Designing a minibinder against a ParE-like toxin domain

A tyrosine, with a ring for packing and a hydroxyl for hydrogen bonding, sat on one helix of our target, a type II toxin-antitoxin system ParE-like toxin domain-containing protein from Nitrososphaerota incertae sedis.

Here was the target: MWDADFDNLFRRQYKRLDSQLQKRVDDAVAEIVGSEDPTKLGEQKRGHLKHFYAYDLGRQYRIIYNISYNTKTIIFSNVGSHKQVYGKD

And here was our starting minibinder, 91 residues long: SEELRERIIEALLRGNAERLKRAGVPEEEAERRLRMLRRVLKSPIMDRYWDEFEELIRSMEALSPEELERKADAIIGKAAAAFLRERIMAR

Computed backbone of the complex, before any changes:
Amino acid sequence: MWDADFDNLFRRQYKRLDSQLQKRVDDAVAEIVGSEDPTKLGEQKRGHLKHFYAYDLGRQYRIIYNISYNTKTIIFSNVGSHKQVYGKD
Amino acid sequence: SEELRERIIEALLRGNAERLKRAGVPEEEAERRLRMLRRVLKSPIMDRYWDEFEELIRSMEALSPEELERKADAIIGKAAAAFLRERIMAR
Repeated sequence: MWDADFDNLFRRQYKRLDSQLQKRVDDAVAEIVGSEDPTKLGEQKRGHLKHFYAYDLGRQYRIIYNISYNTKTIIFSNVGSHKQVYGKD
Repeated sequence: SEELRERIIEALLRGNAERLKRAGVPEEEAERRLRMLRRVLKSPIMDRYWDEFEELIRSMEALSPEELERKADAIIGKAAAAFLRERIMAR
């Protein structure tokens, strides 16, 4: 299992989700950290965000994470709908 | 029993080490990932899942190695999800 680090923004966004979405996030986080290659579980972002991945939770919800290879840690940055995760647009 | 649980922990760690080696994960990286798995397996979260593991062990002679691995992975997945949720909710 990879180690996991949860940004404060991720924690706040997670706590605002209903219990069904929280369960989906729990299962997704466990899948990502338990994966042999977590880069295969999400869509790689482009441009300035190219080191981030988006795990699709369904219903336009997603988890944004990256991988610290130095510390062997998955860093969870955001979770929520497209608007909530990316802000504007 | 405590003795059975320790044997289950050791067996799971050994099996996952072989899986990581087969997947080509460098030994140093594999050791860190196994340390995290050990933290989950040694945590109080496992109090919720030990009955499931003990039942799985009692039925293992009726299961193929592939079925046993799949069922064990499913229980570990649930335990890991619960463990990580508590880290998200901490503070």

Nothing was measured: the structures were computed, and the effect of each edit was inferred from those predictions.

1. With I88W, in helix 4, the binder was predicted to hold the target less firmly than the start, our first running best. Neither version could be placed reliably on the target, so contacts could not explain the result.

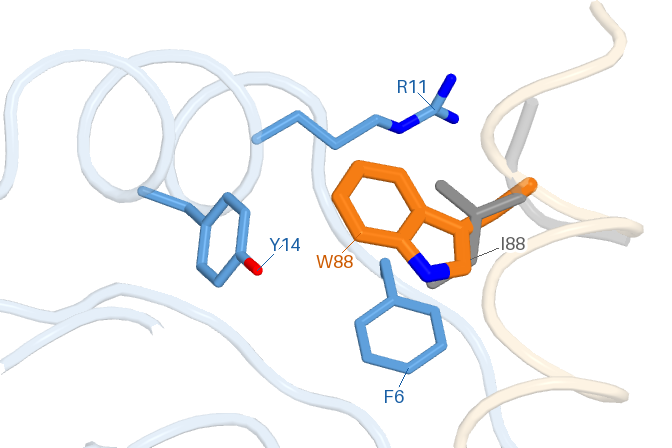
I88W, with the old binder laid onto the new pose, the old side chain gray, the new one orange, and target Phe6, Arg11 and Tyr14 blue. Each close-up shows one of several predicted models, with close polar atoms joined by dashes; some don't hold up in repeat predictions, and the text doesn't count them.

2. With E29R in place, the binder plausibly bound worse, going by the prediction. This edit reversed a charge on helix 2, but the binder's position remained uncertain.

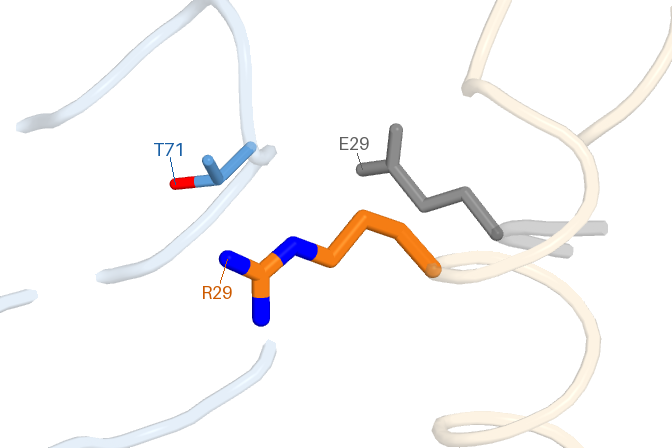
E29R near target Thr71, with the old binder laid onto the new pose.

3. Relative to the running best, E6A/I88L made a poorer predicted binder. Helix 1 lost an acidic group and helix 4 traded isoleucine for its isomer, with no dependable complex to show which mattered.

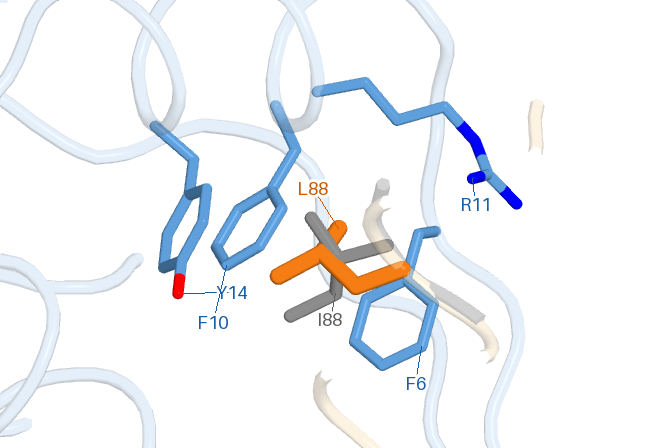
I88L with target Phe6, Phe10, Arg11 and Tyr14.

4. With R87Y, the modelled hold on the target weakened. An aromatic ring replaced a positive charge on helix 4, again without trustworthy contacts before or after.

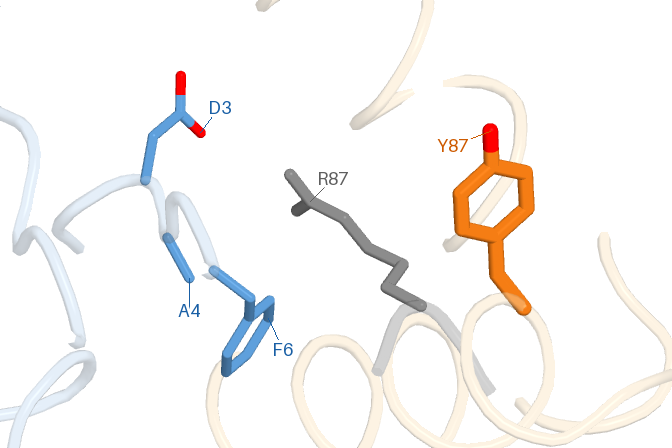
R87Y with target Asp3, Ala4 and Phe6.

5. With M36R/M89S in place, the binder was expected to bind worse. Methionines on helices 2 and 4 both became polar residues, and the mutant still had no clear docking position.

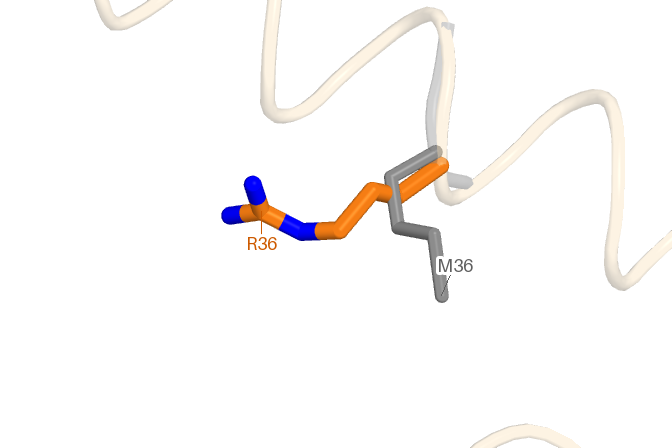
M36R, with the old binder overlaid on the new pose and no target residue near enough to draw.

6. Against the running best, R33K/I88R gave a poorer computed binder. Helix 2 kept its positive charge, while helix 4 exchanged a hydrophobic side chain for a charged one. The placement stayed too doubtful to interpret.

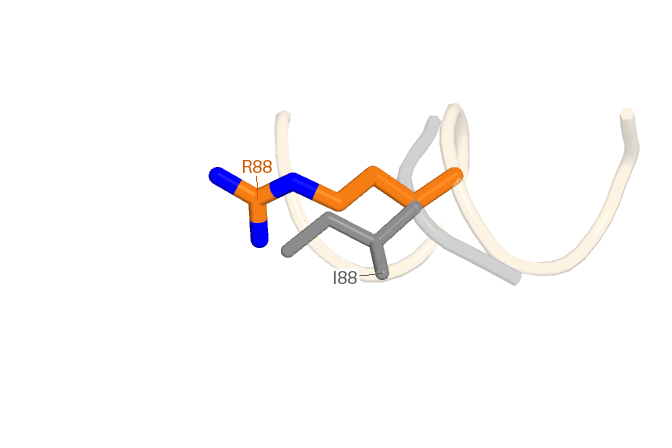
I88R, with the old binder overlaid on the new pose and no target residue within drawing range.

7. With L84M/I88D, the binder held the target less firmly in the prediction. Helix 4 gained a flexible methionine and a negative charge, but no convincing interface. The start remained the running best.

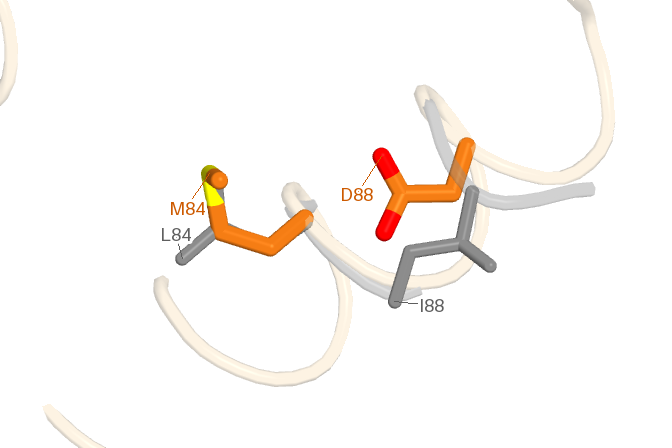
L84M/I88D, with the old binder overlaid on the new pose and no target residue close enough to show.

8. With G77L in place, the binder was predicted to bind better. Where the glycine version had no settled position, this mutant docked with Leu77, on helix 4, against Ala30 on a target helix. Leucine offers a nonpolar surface and favors a helix more than glycine does, and either property may have helped. This became the running best.

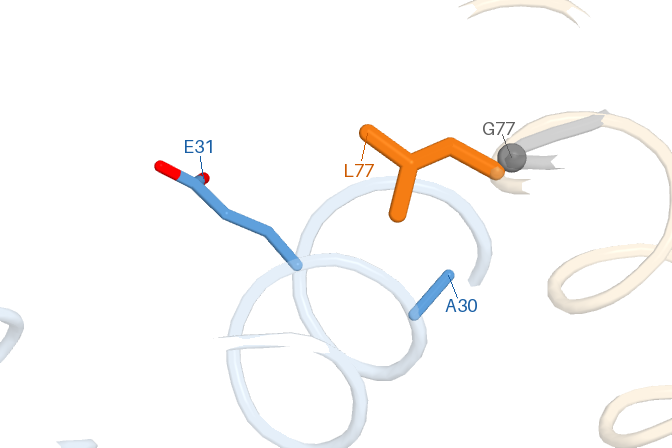
G77L with target Ala30 and Glu31.

9. Relative to that design, L77E/I88L made a far poorer predicted binder. Binder Leu77 had covered target Ala30, while Ile88 had nestled against target Phe6, Phe10 and Tyr14, its backbone hydrogen-bonded to Arg11. After the edits, the binder could no longer be placed reliably. A charge facing alanine or altered branching among the rings could have been responsible, but the two were not separated.

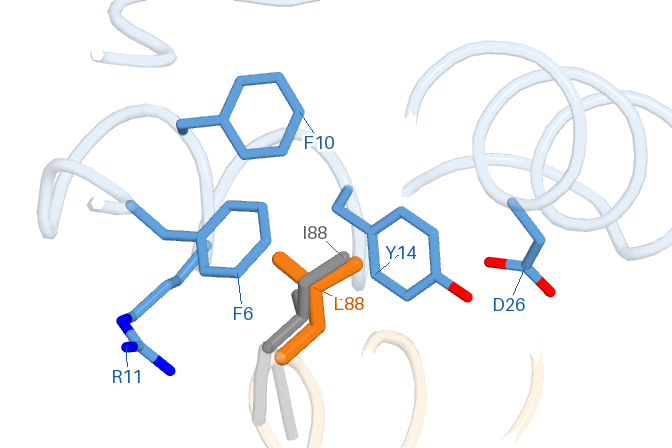
I88L with target Phe6, Phe10, Arg11, Tyr14 and Asp26.

10. With R33E, the binder was computed to hold the target more firmly. On helix 2, Arg33 had rested against target Met1 and Trp2 and hydrogen-bonded to the backbone of Glu36. Glu33 kept the packing and the backbone-to-backbone bond with Met1, added a hydrogen bond to that residue's backbone, and formed a salt bridge with target Lys72. An acid probably suited the neighboring lysine better. Elsewhere, binder Met36 met target Trp2, binder Arg39 paired with Asp3, and binder Ile88 packed against Arg11, although Leu37 eased away from target Met1. R33E was carried forward alongside G77L.

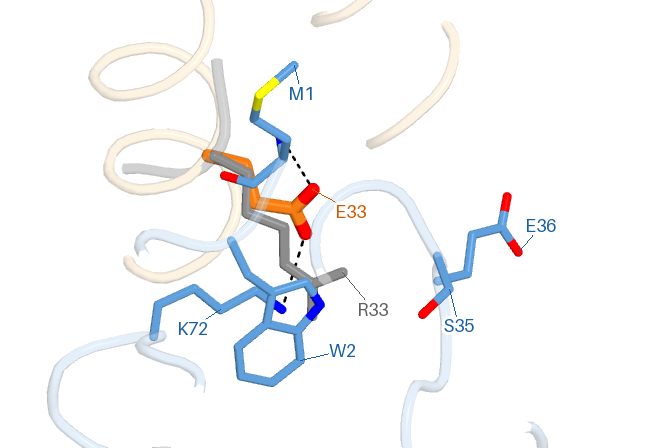
R33E with target Met1, Trp2, Ser35, Glu36 and Lys72.

11. With L84A in place, predicted binding was far worse. Leu84 on helix 4 had touched target Phe6, Val29 and Val33, spanning a strand and a helix. With alanine there, the docking became uncertain, suggesting that a methyl group was too small to cover this hydrophobic patch.

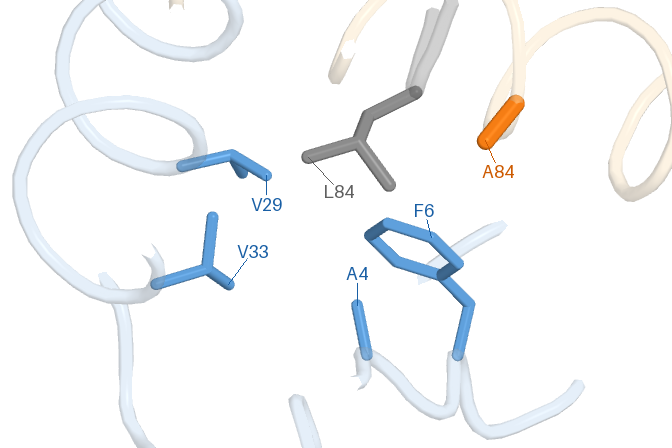
L84A with target Ala4, Phe6, Val29 and Val33.

12. Compared with the running best, M36F made a much poorer modelled binder. On helix 2, methionine and phenylalanine both lay against target Met1, Trp2 and Asp3. However, binder Glu33 lost its backbone-to-backbone bond with target Met1, and binder Ala81 left Asp26. New contacts, from binder Arg32 to the target Asn70 backbone and from binder Leu84 to Ala4, apparently did not compensate. The rigid ring may have shifted the fit.

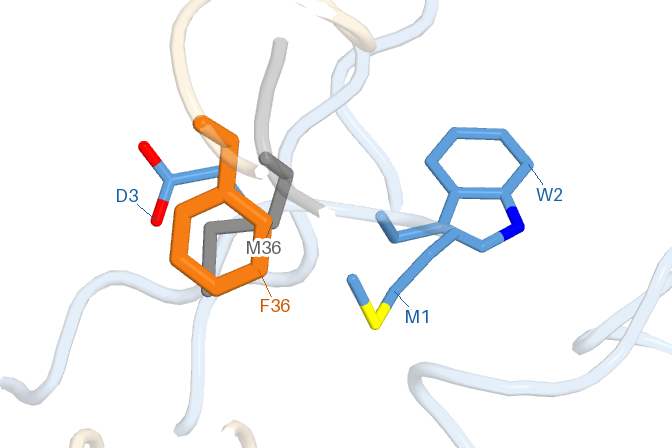
M36F with target Met1, Trp2 and Asp3.

13. With L37M, the predicted hold loosened. Leu37 on helix 2 had only grazed target Met1, and methionine found no consistent partner. Binder Glu29 also lost its salt bridge to target Lys72, and Ile88 its packing against target Arg11, so the leucine perhaps helped indirectly by positioning the helices.

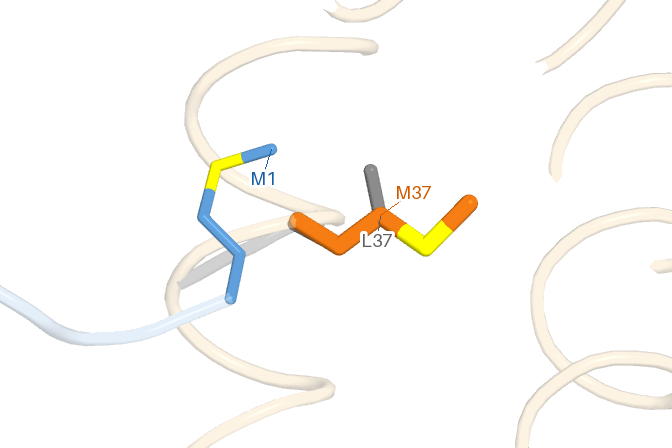
L37M with target Met1.

14. With N16F/R85H in place, the binder was expected to bind better. On helix 4, Arg85 had hydrogen-bonded to target Tyr14 and Gln22 and formed a salt bridge with Asp26. His85 instead both hydrogen-bonded to and packed against Tyr14 and Asp26. On helix 1, Phe16 brushed target Met1, where asparagine had made no lasting contact, while binder Leu84 lost touch with target Val33. A compact polar ring may have suited the tyrosine and aspartate, but neither edit was tested alone. Both joined the running best.

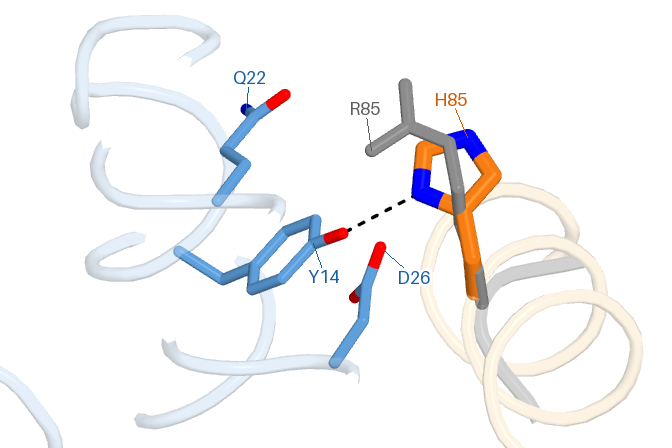
R85H with target Tyr14, Gln22 and Asp26.

15. Relative to the running best, M89L made a far poorer computed binder. Both side chains, near the end of helix 4, leaned on target Tyr14 and Lys15, so the contacts did not explain the drop. Methionine's longer, unbranched shape may have mattered.

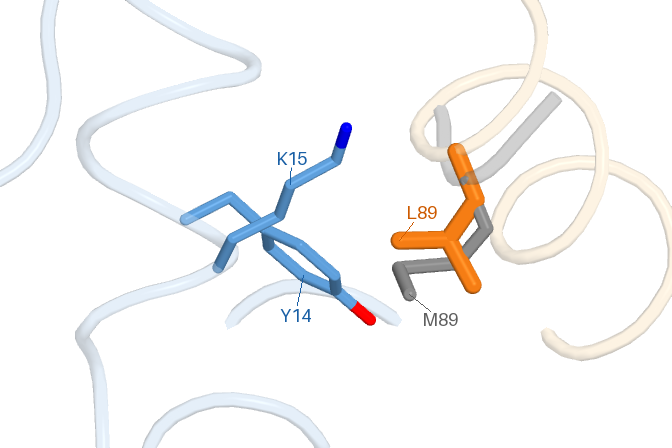
M89L with target Tyr14 and Lys15.

16. With L77W, the binder was predicted to hold the target far less firmly. Leu77 had sat against target Ala30, whereas the tryptophan mutant had no dependable placement. The position seemed to suit a medium-sized nonpolar side chain, glycine offering too little and tryptophan too much.

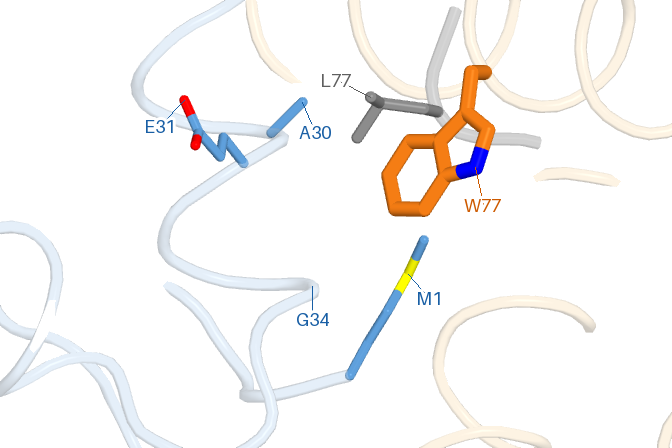
L77W with target Met1, Ala30, Glu31 and Gly34.

The best design overall was mutant 14, which carried N16F/R33E/G77L/R85H. It had a confidently modelled interface and was predicted to bind far better than the start.

Its sequence was: SEELRERIIEALLRGFAERLKRAGVPEEEAERELRMLRRVLKSPIMDRYWDEFEELIRSMEALSPEELERKADAIILKAAAAFLHERIMAR

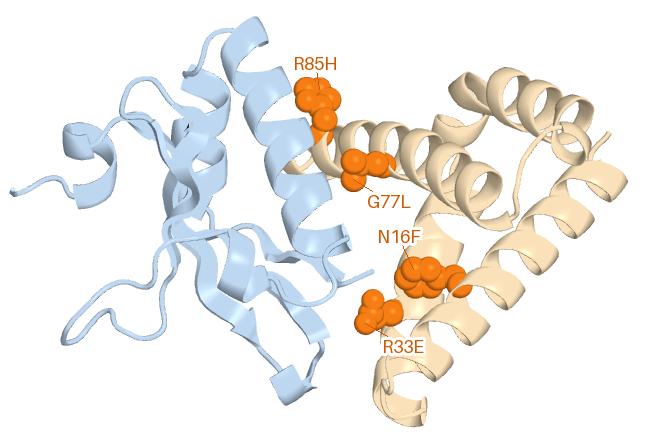
The whole final complex, with the target pale blue, the binder pale orange, and side chains that differ from the start as orange spheres.

So what did this target want? Along binder helix 4, the predictions favored closely fitted nonpolar side chains: Leu77 against target Ala30, Leu84 over Phe6 and Val29, Ile88 among Phe6, Phe10, Arg11 and Tyr14, and Met89 beside Tyr14 and Lys15. Polar partners lay between them, with binder Arg87 bridging to target Asp3, and His85, favored together with Phe16, bonding to target Tyr14 and Asp26.

On helix 2, they favored complementary charges, with binder Glu29 and Glu33 facing target Lys72 and the unedited Arg39 facing target Asp3. A flexible Met36 and its neighbor Leu37 lay at the start of the target chain. The predictions argued against positive charge at binder positions 29 and 33, bulky rings at 36, 77, 87 and 88, and trimming Leu84 to alanine. Even exchanging leucine and methionine, at 37 or 89, weakened predicted binding, so shape appeared to matter as well as hydrophobicity.